# Tuning a nanobody against a bacterial acetyltransferase

An aspartate stands at the end of an alanine-rich helix in this bacterial acetyltransferase, placing a negative charge beside a run of small nonpolar side chains. That helix, with neighbouring strands and a tryptophan-bearing loop, forms the target site for a 124-residue nanobody.

Target sequence: MLETARLLLTPLTLEEDAAALFAIQSDPVVMRYWNHAPWTDLVQARDAIVADQAAQADGTLWKLGIRERDSGALVGTCMLFAVERDSRRGEIGYNLAASAQGKGYMTEALDGFIRHLFTVRGLRRLEAEIDPRNAASAKLLLRLGFQQEGLLRERWVVDGEISDSALYGLLAEDFQRARPAA

Starting binder sequence: EVQLVESGGGVVQPGRSLRLSCAASGFTLSDYSMHWVRQAPGKGLEWIGNINKEGDTNYNPSLKSLVTISRDDSTNTLYLQMNSLRAEDTAIYYCAKLVVSYDGSSGYNPILYWGKGTLVTVSS

Predicted starting complex, target first:
């Protein structure tokens, strides 16, 4: 469990989170730059939580629900994946419910998550890949101290649409320099 | 074509042991993390445990003392040993291959591919 001023970051459970996760991932605004369609059936959310549990038990995924501290409401998710243990690097992913946008929640959640990854999990480097058209995500990554390190032209073809990927990196040394330990 | 075929289910008395098998074809088991899941009547899916590519196992804490997962690479077969069976262990048991669908725009998307399952009924 991770805590911030307004948020709790705790694992998703099938019993508590399937309906809320479905509401987030069935929203086409939220899923606009994702490489798969929004969900259309609650079964998809239940199956995803079980698959996430399997991947977490396997050590290939660490995924947390982002919850408002006061209400307990699930407002998004964040995750660590593609961990390369010998190099101490991994990739992050995240999403936020449309109704929770504009409150600084994702910046707050990822600041706490990334701090934990660098200081407790001992990672040296985090990576993120986004659609370069996703200006909000690019601004978020830059605010957190990520730097754009590359562009992969025409990396994806999804339903006939070709898209690029912008690659971002963040080093533990750079994060800690900009955000001295509290 | 990828296939997972579970077998070894049936009716068994409480307190007994049962070993389920999962024969895999179209892929090599040891190249993937392989999982067991179950679904009791009227319930959602429950993850039981896995064996990863390196042969390490992890189990659902609630089942840890009751189950053992192993595999035989020479026969491409996954096993689930269940001990001290109880009525609440009545379920359809599935073996599953974990496949990760990944992109940076959509994040990490693990998917379980399941077999057809084998029914275990624990009954007097």
């Amino acid at each position: 469990m991770l805590e911030t001023a307004r948020l709790l970051l705790t694992p998703l459970t099938l019993e508590e989170d399937a309906a809320a996760l479905f509401a987030i991932q069935s929203d086409p605004v939220v899923m606009r730059y994702w490489n798969h369609a929004p969900w259309t059936d609650l079964v998809q959310a239940r199956d995803a939580i079980v698959a996430d549990q399997a991947a977490q038990a396997d050590g290939t995924l660490w995924k947390l629900g982002i919850r408002e501290r006061d209400s307990g409401a699930l407002v998004g998710t964040c995750m660590l994946f593609a961990v390369e243990r010998d190099s101490r690097r991994g990739e992050i992913g995240y999403n936020l419910a449309a109704s929770a946008q504009g409150k600084g929640y994702m910046t707050e959640a990822l600041d706490g998550f990334i701090r934990h990854l660098f200081t407790v999990r001992g990672l040296r480097r985090l990576e993120a890949e986004i659609d370069p058209r996703n200006a909000a995500s690019a601004k978020l990554l830059l605010r957190l101290g990520f730097q754009q390190e590359g562009l992969l032209r025409e990396r994806w073809v999804v339903d006939g649409e070709i898209s690029d990927s912008a690659l971002y990196g963040l080093l533990a040394e750079d994060f800690q320099r900009a955000r001295p330990a509290a | 074509e990828v296939q997972l075929v579970e077998s070894g289910g049936g009716v068994v008395q409480p307190g007994r042991s049962l070993r389920l098998s999962c024969a895999a074809s179209g892929f090599t088991l040891s190249d993937y993390s392989m999982h067991w899941v179950r679904q009791a009547p009227g319930k959602g899916l429950e993850w039981i445990g896995n064996i990863n590519k390196e042969g390490d196992t992890n189990y659902n804490p609630s089942l840890k003392s009751l189950v053992t997962i192993s595999r035989d690479d020479s026969t491409n077969t996954l096993y689930l040993q269940m001990n001290s069976l109880r009525a609440e262990d009545t379920a359809i048991y599935y073996c599953a291959k974990l496949v990760v669908s990944y992109d940076g725009s959509s994040g990490y998307n693990p998917i379980l591919y399941w077999g057809k399952g084998t029914l275990v009924t624990v009954s007097s």

All structures and binding outcomes here come from a prediction model, not from measurement. Residues are numbered sequentially along each chain, with no antibody numbering scheme.

At the start, the binder meets the helix with Ser33 and His35 of CDR1, Asn50 and Asn58 of CDR2, framework residues Leu45 and Trp47, and Leu98, Pro110 and Leu112 of CDR3. The middle of CDR3 reaches the target's Trp34, Asn35 and Phe81. Each trial makes one replacement in the parent sequence, meaning the best design so far, and is judged against it.

## Trial 1: Leu112 to Asn

Q: What happens when Leu112, in the binder's CDR3, becomes asparagine?

A: The variant ranks far lower and is set aside. Leucine rests against the target's Val50, Ala51 and Ala54, whereas with asparagine the model cannot place the binder reliably. A polar amide is probably a poor partner for side chains that offer no hydrogen bonds.

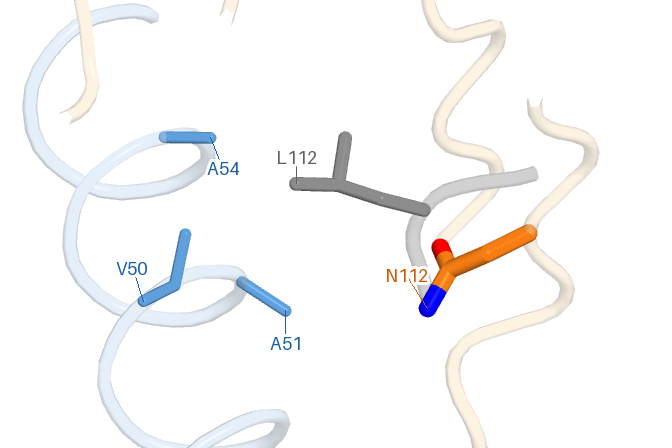
Leu112 to Asn is overlaid on the parent's pose, with the old side chain gray, the new one orange, and target Val50, Ala51 and Ala54 blue. The close-ups each come from a single predicted structure, whose polar contacts are dashed; the text follows the consensus of the predictions, so the two can differ.

## Trial 2: His35 to Trp

Q: How does the binder fare with tryptophan in place of His35 in CDR1?

A: This replacement is expected to hurt badly, so histidine stays. His35 lies against the target's Ala54, and the variant has no dependable predicted pose. The larger double ring may not fit so close to the helix.

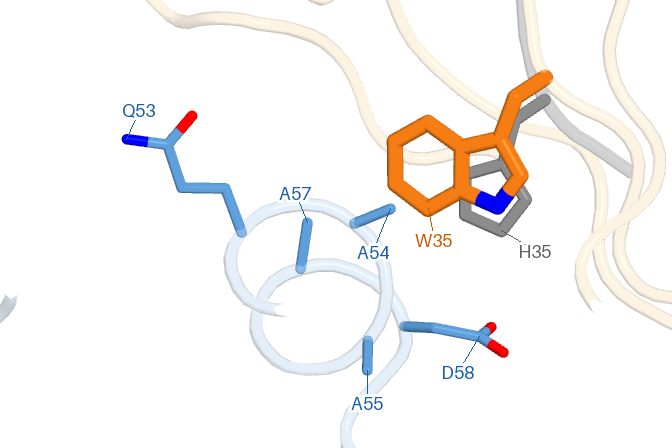
His35 to Trp is shown beside target Gln53, Ala54, Ala55, Ala57 and Asp58.

## Trial 3: Leu112 to Phe

Q: What if the binder's Leu112 becomes phenylalanine?

A: Phenylalanine comes out ahead in the prediction and joins the parent sequence. It covers the same target residues as leucine: Val50, Ala51 and Ala54. Elsewhere, binder His35 gains a hydrogen bond to target Asp58, and binder Leu98 gains contact with Ala51 and Ala54. The broad ring seems to help its neighbours settle onto the helix.

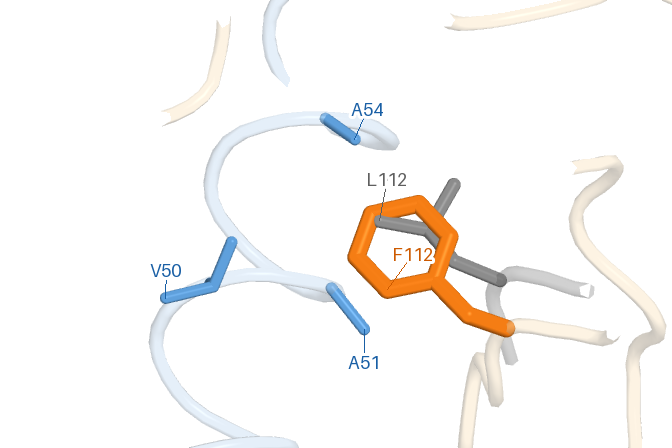
Leu112 to Phe appears with target Val50, Ala51 and Ala54.

## Trial 4: Asn109 to Gly

Q: What follows from changing Asn109 in CDR3 to glycine?

A: The design scores far below the parent sequence and is dropped. Asparagine only grazes the target's His36, and glycine makes no lasting contact. Although binder Asn58 picks up target Ala57, the His35 bond to Asp58 disappears, and binder Asp103 and Tyr108 leave target Trp34 and Leu61, respectively. Such scattered losses suggest that glycine's flexibility unsettles the loop.

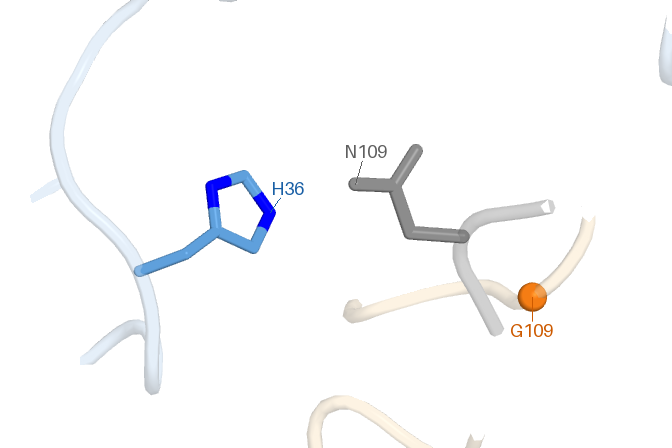
Asn109 to Gly is drawn next to target His36.

## Trial 5: Asn109 to His

Q: How does histidine compare with the binder's Asn109?

A: It ranks higher, and His109 is carried forward. The glancing contact with target His36 becomes packing against both His36 and Trp34, though binder Leu98 loses target Ala51. A flat imidazole ring plausibly suits these aromatic loop residues.

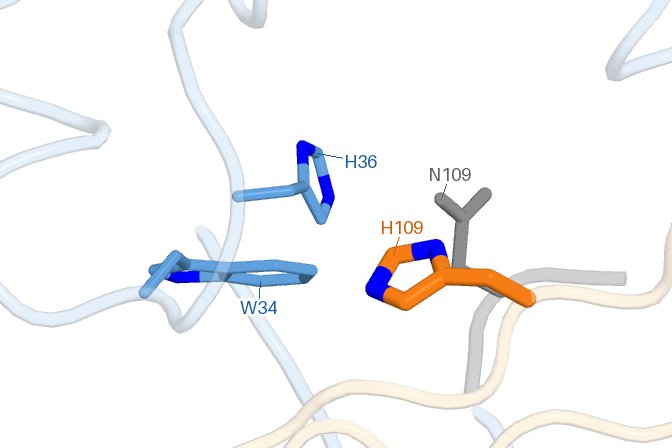
Asn109 to His is shown with target Trp34 and His36.

## Trial 6: Ser106 to Leu

Q: What does leucine do in place of Ser106 in CDR3?

A: The ranking hardly moves, and serine is retained. Both side chains touch the target's Trp34, and leucine also reaches Ile130. An added nonpolar contact does not necessarily improve a design.

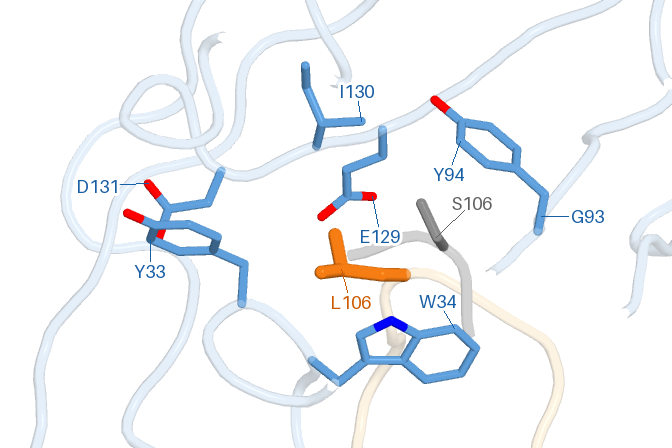
Ser106 to Leu appears among target residues including Trp34, Glu129 and Ile130.

## Trial 7: Phe112 to Leu

Q: With His109 in place, what happens if the binder's Phe112 returns to leucine?

A: The variant is less likely to bind, by the model, so Phe112 remains. Leucine still meets target Val50, Ala51 and Ala54, and binder Tyr108 adds packing against target Thr60. However, the binder's His35 loses its bond to Asp58 and its Leu98 leaves Ala54. This largely mirrors trial 3, supporting the idea that phenylalanine acts through its neighbours.

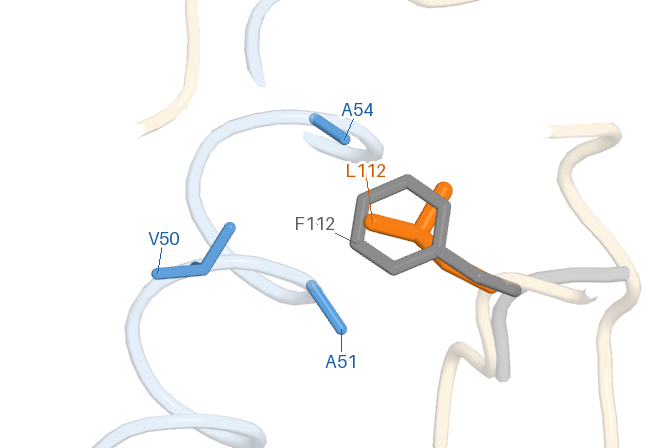
Phe112 to Leu is seen against target Val50, Ala51 and Ala54.

## Trial 8: Phe112 to Gly

Q: And if the binder's Phe112 becomes glycine?

A: Glycine comes out far behind in the prediction and is discarded. No side chain remains to cover target Val50, Ala51 and Ala54, and no trustworthy pose emerges. Taken with the asparagine result, this points to a need for nonpolar bulk here.

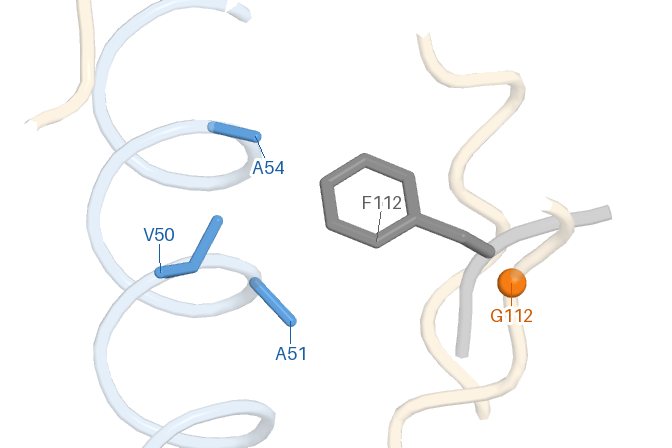
Phe112 to Gly is pictured with target Val50, Ala51 and Ala54.

## Trial 9: Pro110 to Met

Q: How does the design respond when Pro110 in CDR3 becomes methionine?

A: It ranks much lower, and proline stays. Methionine keeps proline's contacts with target Ala51 and Ala55 but misses Asp52. Binder Asn58 and Tyr108 gain packing on target Ala57 and Met79, while hydrogen bonds vanish between His35 and target Asp58 and between Tyr108 and target Thr60. Proline's ring restricts the backbone, which may hold CDR3 in a shape that matches the helix.

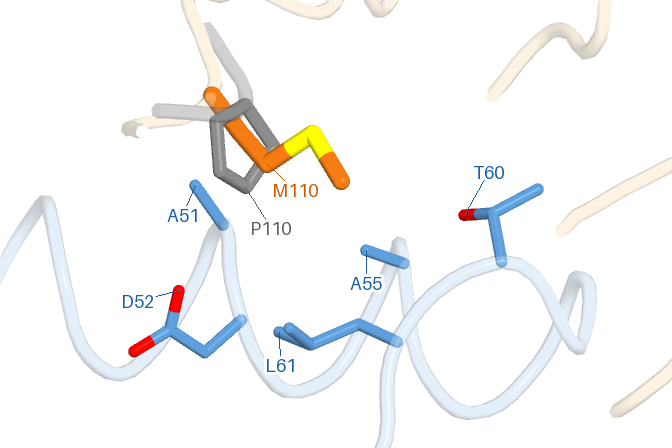
Pro110 to Met is shown near target Ala51, Asp52, Ala55, Thr60 and Leu61.

## Trial 10: Gly104 to Met

Q: What comes of replacing Gly104 in CDR3 with methionine?

A: The two designs score about level, leaving the parent sequence unchanged. Glycine brushes the target's Asn35, Glu129 and Trp156, while methionine makes fuller contact with Asn35 and Trp156. The contacts do not explain why this brings no gain.

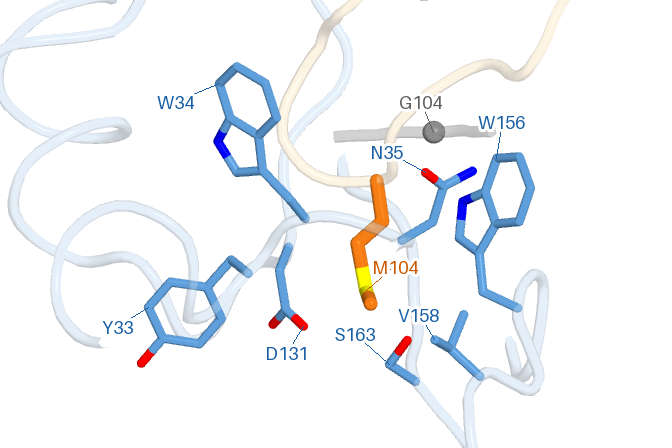
Gly104 to Met appears with target residues including Trp34, Asn35 and Trp156.

## Trial 11: Ser105 to Asp

Q: What is the effect of aspartate in place of Ser105 in CDR3?

A: The replacement is expected to hurt and is not kept. Serine hydrogen-bonds to the backbone of target Tyr33. Aspartate instead lies against target Tyr33 and Ile130, bonding to Asn134 and the backbone of Asp131. Its negative charge may be unwelcome near the target's acidic Glu129 and Asp131.

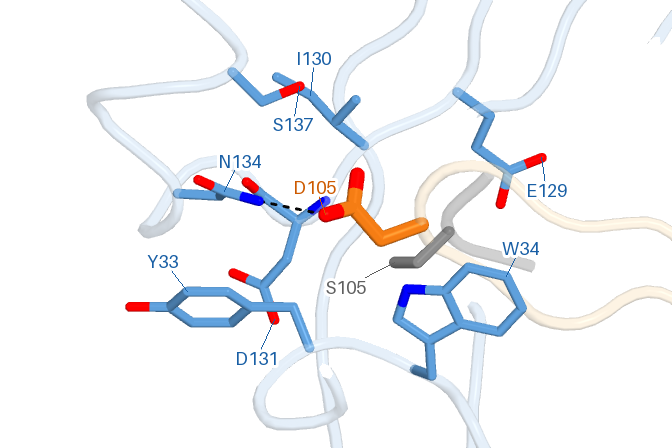
Ser105 to Asp is drawn with target residues including Tyr33, Ile130, Asp131 and Asn134.

## Trial 12: His35 to Phe

Q: How does phenylalanine serve in place of the binder's His35?

A: It scores far below histidine, which is retained. In the parent sequence, His35 touches target Ala54 and hydrogen-bonds to Asp58; with phenylalanine, the model finds no convincing pose. Since tryptophan also fares poorly, the position probably needs a ring that is both compact and polar.

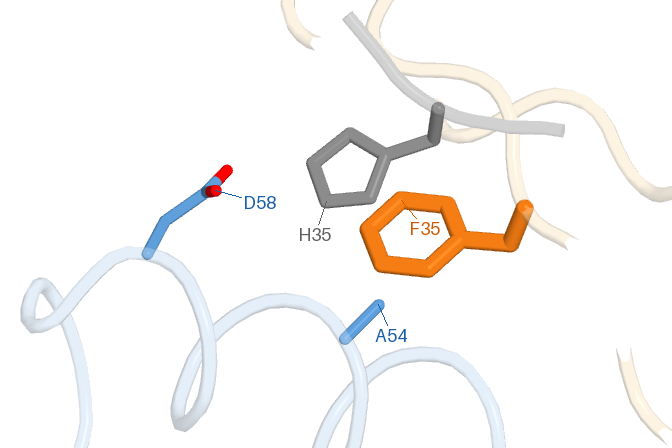
His35 to Phe is shown beside target Ala54 and Asp58.

## Trial 13: Ser105 to Arg

Q: What if the binder's Ser105 becomes arginine?

A: The prediction is essentially a tie, so serine stays. Arginine keeps the bond to target Tyr33's backbone, forms a salt bridge with Asp131, and engages Glu129, Ile130, Trp156, Ser163 and Asp164. Binder Tyr102 and Gly104 gain contact with target Asn35, but Tyr102 leaves Phe81. This acidic region appears to accept positive charge better than negative, though the loop's rearrangement may cancel any benefit.

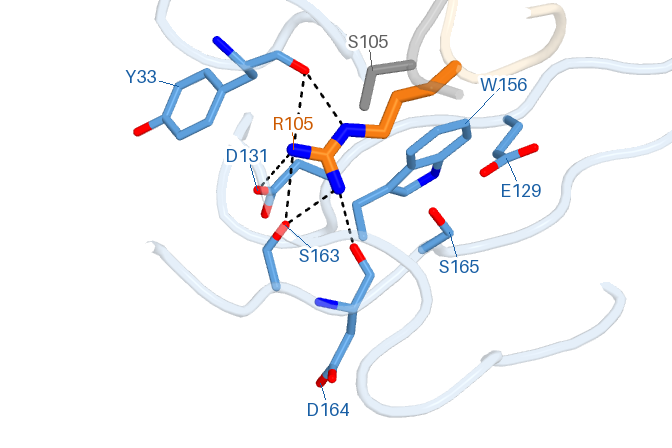
Ser105 to Arg appears among target residues including Tyr33, Glu129, Asp131 and Trp156.

## Trial 14: Asn50 to Phe

Q: Where does the design stand when Asn50 in CDR2 becomes phenylalanine?

A: It comes out behind in the prediction, and Asn50 remains. Asparagine's hydrogen bond to target Asp58 gives way to packing against Ala57 and Asp58. Binder Ser33 also loses its bond to Asp58, while binder Tyr102 gains one to target Glu91. Covering a carboxylate while stripping away its polar partners is probably costly.

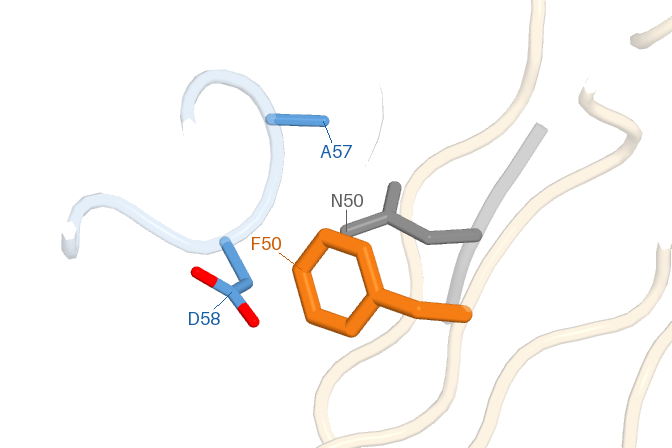
Asn50 to Phe is pictured with target Ala57 and Asp58.

## Trial 15: Phe112 to Trp

Q: How does tryptophan compare with the binder's Phe112?

A: It ranks about the same, and phenylalanine keeps its place. Tryptophan covers target Ala51 and Ala54 but not Val50. Elsewhere the binder gains contact with target Ala57, Met79 and Trp156, while its Tyr108 loses the bond to Thr60 and its Pro110 leaves Ala55. Either aromatic side chain seems to suit this patch.

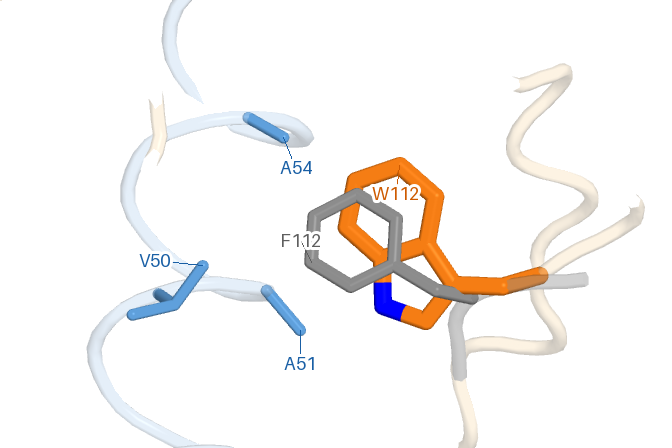
Phe112 to Trp is seen against target Val50, Ala51 and Ala54.

## Trial 16: Tyr108 to Trp

Q: What happens when Tyr108 in CDR3 becomes tryptophan?

A: By the model, the variant is far less likely to bind, so tyrosine stays. Both residues touch target Leu61 and Phe81, but tryptophan trades the hydrogen bond to Thr60 for contact with Ala55, and binder His35 loses its bond to Asp58. Trial 15 gives up the Thr60 bond without net harm, so disturbance from the bulkier ring is the likelier cause.

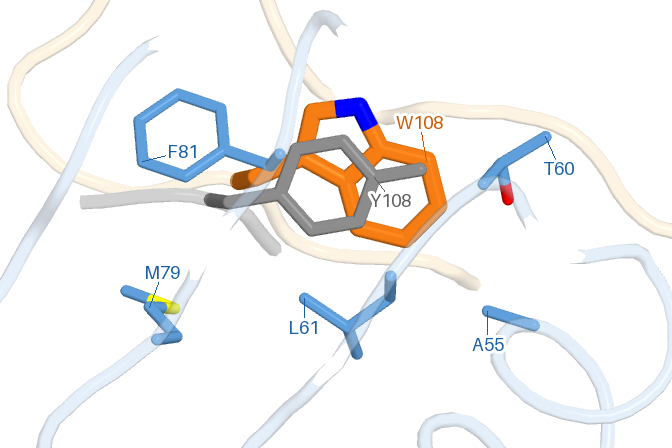
Tyr108 to Trp is drawn with target Ala55, Thr60, Leu61, Met79 and Phe81.

## Trial 17: Ser33 to Pro

Q: What does proline do in place of Ser33 in CDR1?

A: Proline is expected to help and enters the parent sequence. Serine's hydrogen bond to target Asp58 is replaced by packing against that residue, a swap that does not itself explain the gain. Proline may stiffen CDR1 while binder His35 and Asn50 continue to satisfy the carboxylate.

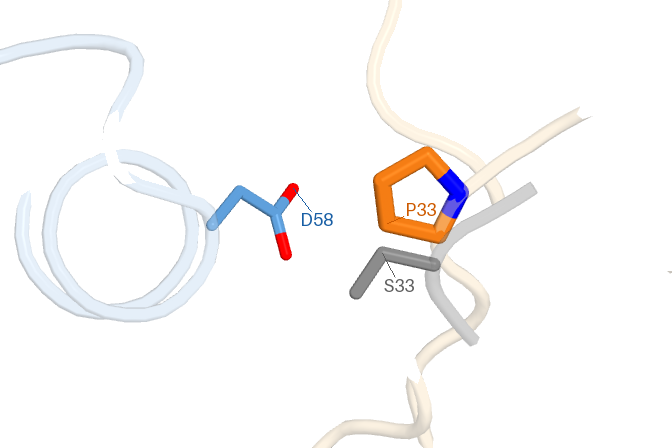
Ser33 to Pro is shown next to target Asp58.

## The design with Ser33 to Pro, Asn109 to His and Leu112 to Phe

The best design overall carries these three replacements. It ranks far higher than the starting binder, and its interface is predicted with moderate confidence.

Final binder sequence: EVQLVESGGGVVQPGRSLRLSCAASGFTLSDYPMHWVRQAPGKGLEWIGNINKEGDTNYNPSLKSLVTISRDDSTNTLYLQMNSLRAEDTAIYYCAKLVVSYDGSSGYHPIFYWGKGTLVTVSS

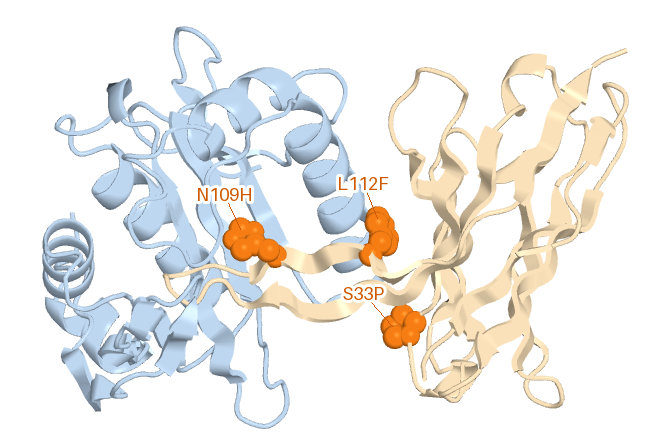
The whole final complex shows the target in pale blue and the binder in pale orange, with side chains that differ from the start as orange spheres.

## What this target wants from a binder

Along the target's helix, the predictions favor an aromatic side chain at binder position 112, facing Val50, Ala51 and Ala54. Phenylalanine and tryptophan do about equally well, leucine less well, and asparagine or glycine very poorly. Around target Asp58, they favor the compact hydrogen-bond donors His35 and Asn50 on the binder, with proline at position 33.

Within CDR3, the predictions favor Tyr108 against target Leu61 and Phe81, His109 against target Trp34, and Pro110 against the helix. Binder positions 104 to 106 each tolerate a larger side chain, without predicted gain.

The replacements to avoid are bulky rings at binder positions 35 and 50, tryptophan at 108, glycine at 109, methionine at 110 and negative charge at 105. Several lower-ranking variants lose the bond between binder His35 and target Asp58 through a change made elsewhere, so the predictions favor replacements that leave it intact.